# Designing a minibinder against a histidine kinase domain

The target is a Pseudonocardiaceae protein containing a signal transduction histidine kinase subgroup 3 dimerisation and phosphoacceptor domain.

Target sequence: MSDASDGRRRHRERWRRRVCLERQLHDGAALRISSMALRLGALDRAAPQRDIDALQDEVAAALEELRAVAGQIYPSLLLEAGLGPALRELVTARGADAAVHVTADRAEPAVEGAVYFALADVLEAAAGPLTISVRTERGPAPEEDVVVVVIEGADPALAPPVLDEAEPLGGTVTVEDGAETITARFPCA

Starting binder: SKRMILKLLKEFAKEWRQHYEVTGGPKKRIDGLKSLEKEFDEAIKNNKLDVQYFLDELKEILN

Backbone model:
């Protein structure tokens, strides 16, 4: 089976998973909001404190559920703080043997997400220590900026999952002869 | 308290908007949530704690 055929299949599977999680998130949140609105409307004009406390608890639970599902789709730390903190947390959480250096500027969520998930797959598959650098290569205009990821110590077999995330954005992946280095370019626009 | 409920609902709207921004959700819903976040801020500032109104608005935006 060719690398291109495998990449398209894995891309479709990831897309389907995201659609399922998005549906779950939307249906869950919409149901909870509608239920709370209906129940509040059914209360007497002077709702007792215990009904207000119960509603507060329900809203807190709905928020917690939203954060949990949304985090499965896109990590909150990545959204709020960018690739540096998110990748460092990922390395720590998995106990991965990797040094991560991020100097990249903030980029659109789709770009930051692609880099993050590509590296998540690399970290899961890696057999030895990695050195990972992520930087922004500036173009003449911001839409021509490129996020460049260099993975040192990387078996060439780690390139396909990186290409799967880069290719849909128009990106490229190169494997340097004999250097055990994968370089990926993620266009920002 | 109703004030806490509104603060939690504002956080809910913010989290949902950020989710749509990262997944490419409908622009109309993103704009609606942004507008509602501002309404939350104004309502909390002015102590106009109409929980029913905000639940109904969230319901409409998410529907």
């Amino acid at each position: 089976m060719s690398d291109a055929s495998d990449g398209r299949r894995r891309h479709r599977e990831r897309w389907r998973r995201r659609v399922c999680l998005e549906r779950q998130l939307h249906d869950g949140a919409a149901l909870r909001i509608s239920s709370m609105a209906l129940r509040l409307g059914a209360l007497d004009r002077a709702a007792p404190q215990r009904d207000i406390d119960a509603l507060q608890d329900e809203v807190a639970a709905a928020l917690e559920e939203l954060r949990a599902v949304a985090g499965q789709i896109y990590p909150s730390l990545l959204l709020e703080a960018g690739l540096g903190p998110a990748l460092r947390e990922l390395v720590t959480a998995r106990g991965a043997d990797a040094a991560v250096h991020v100097t990249a500027d903030r980029a659109e969520p789709a770009v930051e997400g692609a880099v993050y998930f590509a590296l998540a797959d690399v970290l899961e598959a890696a057999a030895g220590p990695l050195t990972i650098s992520v930087r922004t290569e500036r173009g003449p205009a911001p839409e021509e900026d490129v996020v460049v990821v260099v993975i040192e110590g990387a078996d060439p077999a780690l390139a396909p999952p990186v290409l799967d995330e880069a290719e849909p954005l128009g990106g490229t992946v190169t494997v340097e002869d004999g250097a055990e280095t994968i370089t990926a370019r993620f266009p920002c626009a | 308290s109703k004030r806490m409920i509104l603060k939690l609902l504002k956080e809910f709207a913010k989290e949902w908007r950020q989710h749509y921004e990262v997944t490419g959700g409908p622009k109309k819903r993103i704009d609606g949530l942004k507008s509602l976040e501002k309404e939350f801020d104004e309502a909390i500032k002015n102590n106009k704690l109409d929980v029913q109104y905000f639940l109904d608005e969230l319901k409409e935006i998410l529907n």

Every structure and binding call here comes from prediction, and none has been measured.

## Around the target's His26, Leu63 and Leu66

Evaluate R29K: is the binder better, worse or equivalent?

Prediction: Much worse. Arg29, in the binder's second helix, hydrogen bonds to the target's His26, while lysine makes no steady contact with the target. Both are positively charged, so charge alone seems insufficient. Arginine's longer reach and broad, flat tip probably suit the histidine better.

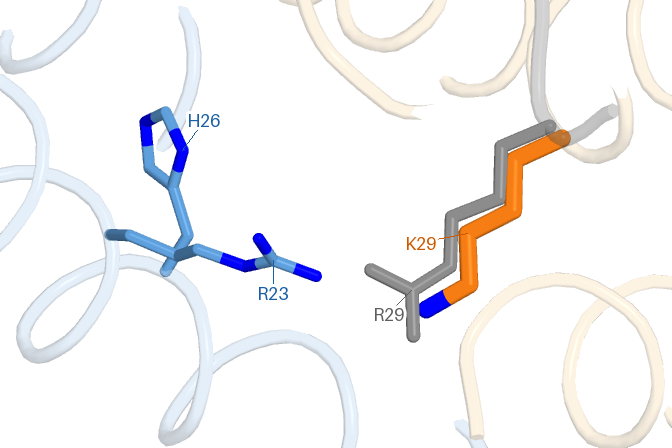
R29K beside the target's Arg23 and His26, with the old side chain in gray, the new one in orange and target residues in blue. The close-ups each come from a single predicted structure, whose polar contacts are dashed; the text follows the consensus of the predictions, so the two can differ.

Does the F12I design bind more tightly than the current lead, which is still the starting binder?

Prediction: No, binding is weaker. From the binder's first helix, Phe12 fills a hydrophobic patch formed by the target's Ala29, Ile33, Ala62, Leu63 and Leu66. Isoleucine keeps only Leu63 and Leu66. It is suitably greasy, but apparently too short to span the patch.

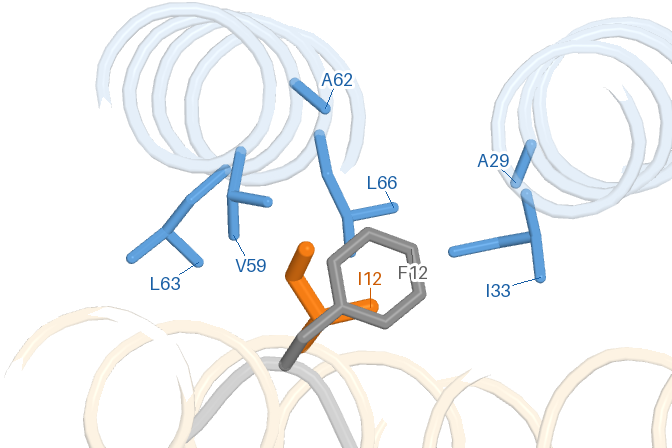
F12I with the target's Ala29, Ile33, Val59, Ala62, Leu63 and Leu66.

With E11N, would the binder hold the target more firmly?

Prediction: No, far less firmly. Glu11, in the first helix, lies against the target's Leu63 and forms a salt bridge with its Arg67. Asparagine is shorter, neutral and less at home in a helix, any of which could matter. The model finds no convincing placement for this binder, so there are no new contacts to compare.

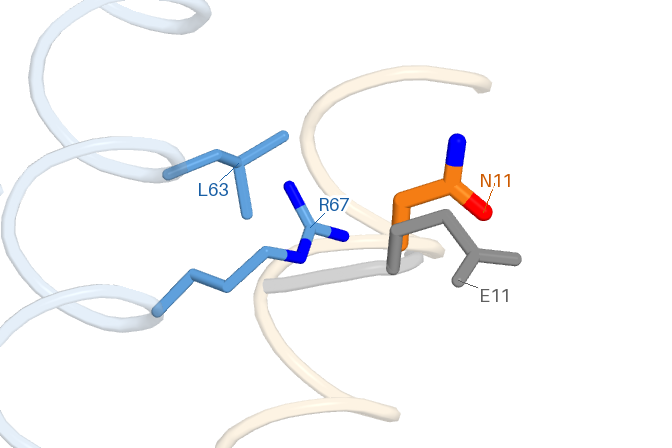
E11N with the target's Leu63 and Arg67.

## From the target's Leu40 to its Leu66

Does Q52M weaken the interaction?

Prediction: Yes, severely. Gln52, in the binder's third helix, hydrogen bonds to the backbone of the target's Ala37 and Gly41 and rests on Leu40. Methionine touches Ala37 and Leu40 but has no amide to make those bonds, which is the likely cost. Farther away, the binder's Tyr20 and Thr23 gain contacts, while its Trp16 loses the target's Leu25 and Leu66.

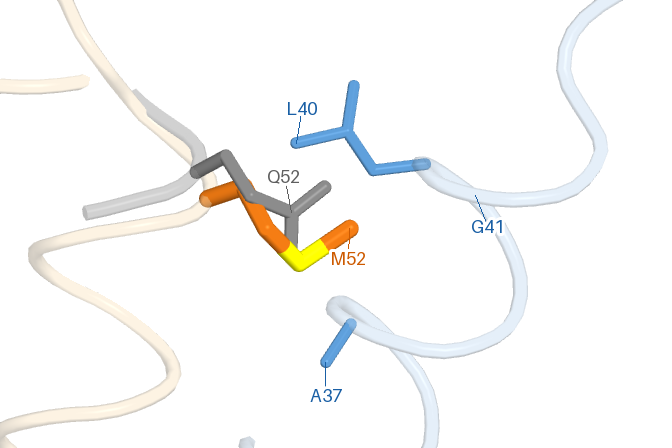
Q52M with the target's Ala37, Leu40 and Gly41.

Is the F12V design going to bind worse?

Prediction: Yes, far worse. Valine replaces the ring that reaches across the target from Ala29 and Ile33 to Leu66, and no reliable complex emerges. Phenylalanine, isoleucine and valine fall in order of size, suggesting that this patch needs hydrophobic bulk. Branching close to the backbone may also make both replacements awkward in the helix.

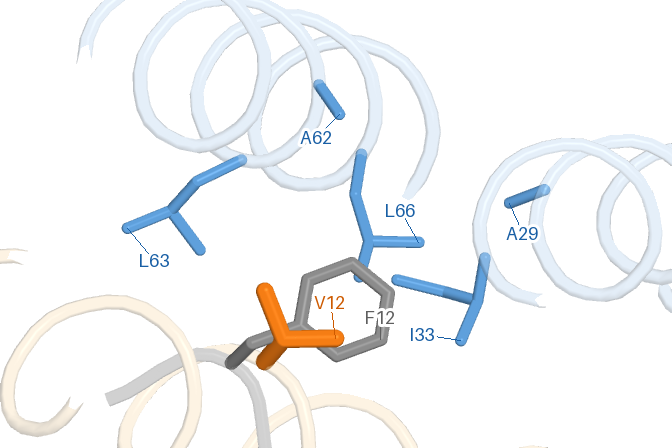
F12V with the target's Ala29, Ile33, Ala62, Leu63 and Leu66.

Does W16L hurt binding?

Prediction: No, it helps. Trp16, a turn beyond Phe12 on the binder, touches the target's Leu25, His26, Ala29 and Leu66. Leucine keeps only Leu66, but other binder residues move in: Tyr20 hydrogen bonds to the target's His26, Thr23 meets Glu22, and Leu62 meets Ala29.

A compact hydrophobic side chain may let the surrounding surfaces settle together better. The Tyr20 and Thr23 contacts also appear with Q52M, so they guarantee nothing alone. The W16L design becomes the current lead.

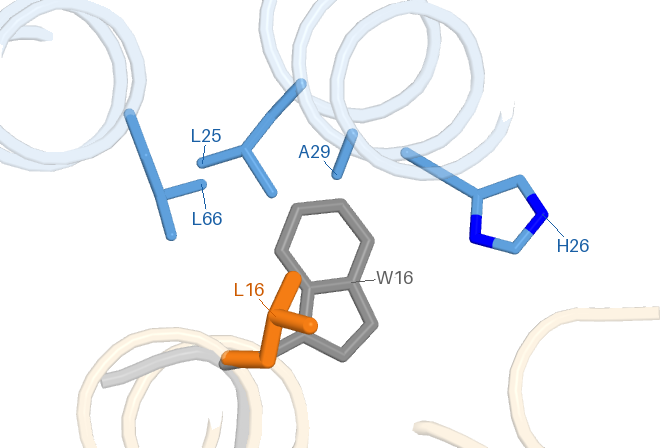
W16L with the target's Leu25, His26, Ala29 and Leu66.

## Along the binder's first helix

Evaluate M4H: better, worse or equivalent to the current lead?

Prediction: Equivalent. The binder's Met4 leans on the target's Gln56, and histidine does the same, while the binder's Leu16 picks up the target's Ala29. This spot beside a polar residue seems to accept either a flexible chain or a polar ring. The substitution is not kept.

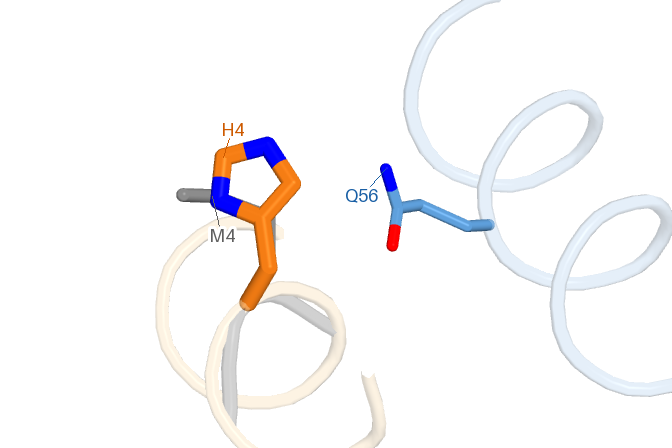
M4H with the target's Gln56.

Does the S1D design bind more tightly than the current lead?

Prediction: No, binding is essentially unchanged. Ser1, at the binder's tip just before the first helix, makes a backbone hydrogen bond to the target's Gln56. Aspartate preserves it, plausibly because the bond does not depend on the side chain. Serine stays.

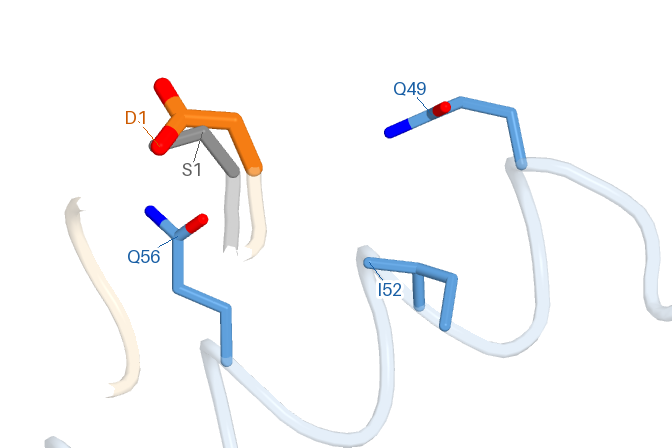
S1D with the target's Gln49, Ile52 and Gln56.

Would the binder grip more firmly with V22L?

Prediction: No, about as firmly as before. At the far end of the first helix, Val22 sits against the target's Tyr74 and Pro109. Leucine keeps both and reaches Leu79, and the binder's Leu16 again gains the target's Ala29. Either hydrophobic residue appears to fit, and the extra contacts bring no clear benefit. The current lead stands.

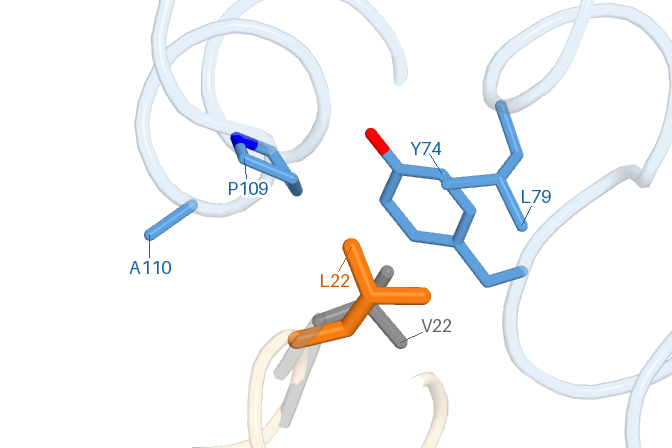
V22L with the target's Tyr74, Leu79, Pro109 and Ala110.

Does L8N weaken the interaction?

Prediction: No, it tightens. The binder's Leu8 covers the target's Val59 and Ala60, whereas the smaller, polar asparagine touches only Val59. That local change does not explain the improvement.

Along the helix, the binder's Leu16 gains the target's Ala29, Glu21 gains Pro109 and Val22 gains Leu79. In exchange, the binder's Lys2, Glu15 and His19 lose the target's Ile52, Leu66 and Glu22, respectively. The helix may be seating itself slightly differently. L8N joins W16L in the current lead.

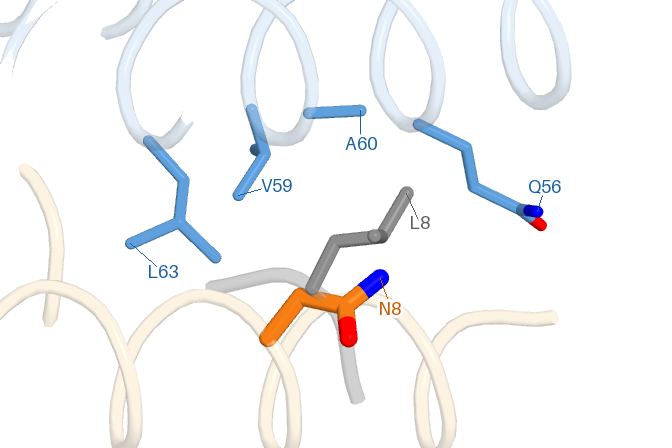
L8N with the target's Gln56, Val59, Ala60 and Leu63.

Is the L16H design going to bind worse?

Prediction: Yes, worse. The binder's Leu16 now lies on the target's Ala29 and Leu66, and histidine trades Ala29 for Leu25. The binder's Arg29 recovers a hydrogen bond to the target's His26, but its Leu62 loses His26 and Ile33. Leucine outperforms both tryptophan and histidine here, suggesting that this nonpolar site prefers a moderate aliphatic side chain to a rigid ring.

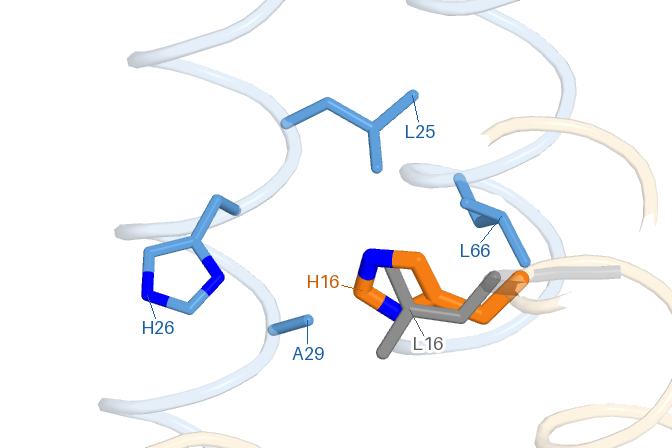
L16H with the target's Leu25, His26, Ala29 and Leu66.

## The target's Leu40 and Leu79

Does V51D hurt binding?

Prediction: Yes, it does. Val51, in the binder's third helix, touches the target's Leu40. Aspartate still touches it, but a charge that prefers water is probably a poor partner for leucine. The binder's Asn8 and Leu55 gain contacts, while its Glu21 loses the target's Pro109 and its Val22 loses Leu79 and Phe117. Valine is retained.

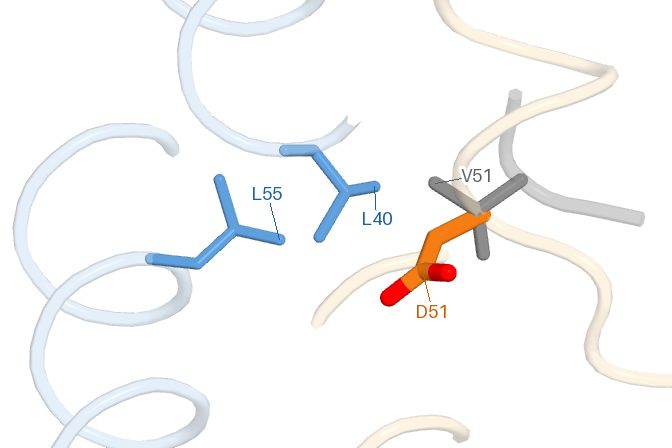
V51D with the target's Leu40 and Leu55.

Evaluate Q18E: better, worse or equivalent?

Prediction: Worse. Gln18, in the binder's first helix, rests on the target's Leu79. Glutamate has nearly the same shape but forms no lasting contact, and the binder's Val22 loses the target's Phe117. The likely problem is a negative charge beside a hydrophobic surface that tolerates a neutral amide.

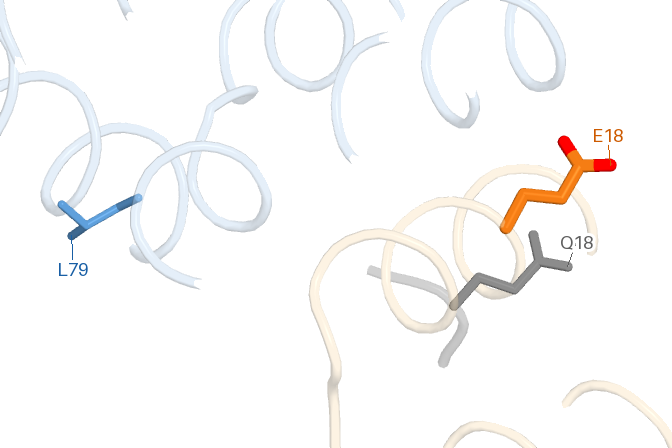
Q18E with the target's Leu79.

Does the Q52N design bind more tightly than the current lead?

Prediction: No, binding is much weaker. Asparagine keeps the amide of the binder's Gln52 but is a carbon shorter. It still meets the target's Leu40, yet the bonds to the Ala37 and Gly41 backbone disappear. The binder's Val22 and Lys59 also lose contacts, though its Glu15 and His19 regain some.

Methionine offers length without the amide, and asparagine the amide without length. Together they suggest that this position needs both.

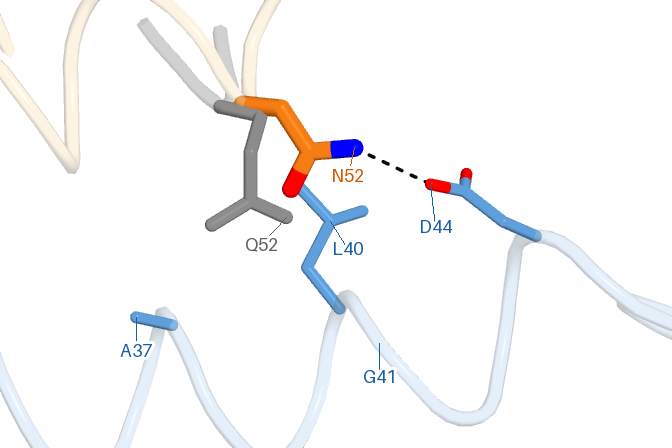
Q52N with the target's Ala37, Leu40, Gly41 and Asp44.

## Near the target's Pro109, Leu63 and Ser34

Had the binder carried E21M, would it hold on more firmly?

Prediction: No, about as firmly as before. Late in the first helix, Glu21 touches the target's Pro109 and forms a backbone-to-backbone hydrogen bond with Ala110. Methionine keeps the proline contact without that bond, so neither the bond nor the charge looks essential. The current lead keeps glutamate.

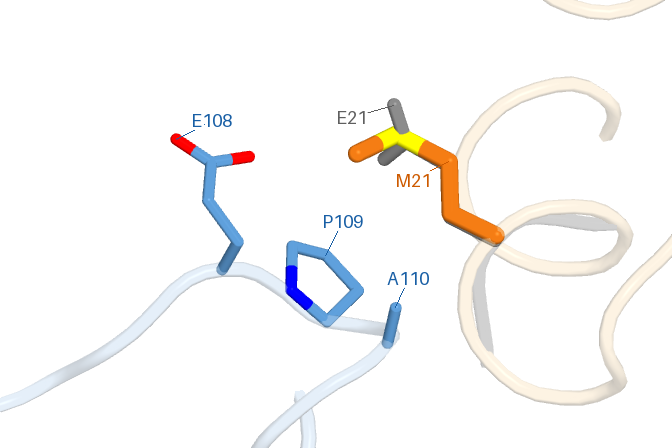
E21M with the target's Glu108, Pro109 and Ala110.

Does E11Y weaken the interaction?

Prediction: Yes, it weakens it. In the current lead, the binder's Glu11 touches the target's Leu63 but no longer forms its salt bridge to Arg67. Tyrosine also touches Leu63, and the binder's Glu15 and His19 regain the target's Leu66 and Glu22, so the contacts leave the decline unexplained. Both asparagine and tyrosine remove a negative charge near the target's Arg67, which may help even without a direct bridge.

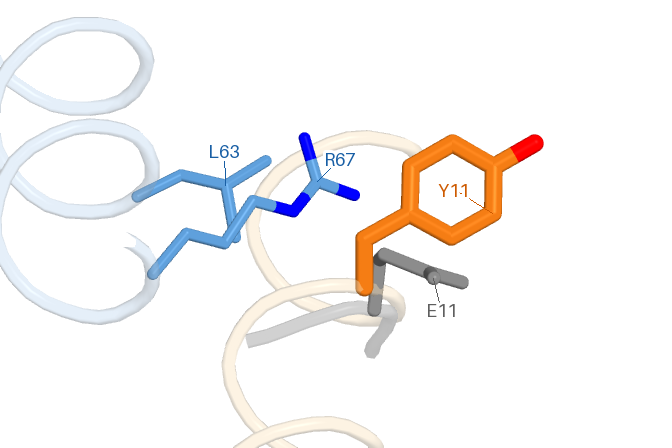
E11Y with the target's Leu63 and Arg67.

Is the K59E design going to bind worse?

Prediction: Yes, worse. Lys59, in the binder's third helix, lies against the target's Ser34. Glutamate keeps that contact and adds a hydrogen bond to it, while the binder's Lys2 regains the target's Ile52. These gains cannot account for the result. Reversing the charge might disturb longer-range interactions, including those within the binder.

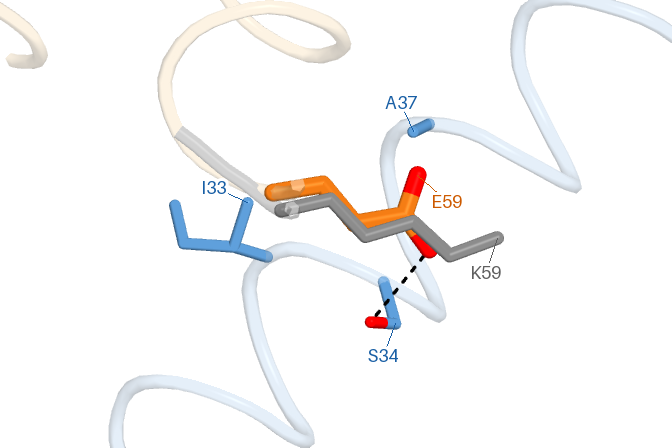
K59E with the target's Ile33, Ser34 and Ala37.

## The complete interface

The best design carries W16L and L8N. It is predicted to bind far better than the starting binder, with a confidently modelled interface.

Final binder: SKRMILKNLKEFAKELRQHYEVTGGPKKRIDGLKSLEKEFDEAIKNNKLDVQYFLDELKEILN

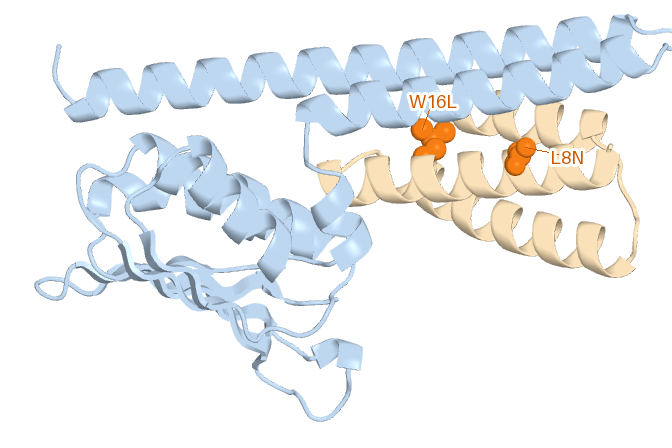
The whole final complex, with the target in pale blue, the binder in pale orange and the side chains that differ from the start as orange spheres.

## What this target wants

The predictions favor a large hydrophobic ring at binder position 12, spanning the target's patch from Ala29 and Ile33 to Leu66, with a compact leucine beside it at 16. The binder's Ile5, Leu9, Leu55, Leu58 and Leu62 extend the modelled hydrophobic face, though their importance is untested.

Among the binder's polar residues, the predictions favor Gln52 for reaching the target's backbone at Ala37 and Gly41, Arg29 beside the target's His26, and Glu11 near Leu63 and Arg67. The binder's Glu15 supplies the modelled salt bridge to that arginine. Asparagine is preferred to leucine at position 8, for uncertain reasons, and positions 1, 4, 21 and 22 tolerate the alternatives tried.

The predictions argue against shrinking binder position 12, putting a ring at 16, swapping Arg29 for lysine, replacing Glu11 with a neutral residue, or giving up either the length or the amide of Gln52. They also disfavor acidic side chains at 18 and 51, which face target leucines, and at 59, even when a new hydrogen bond comes with the charge.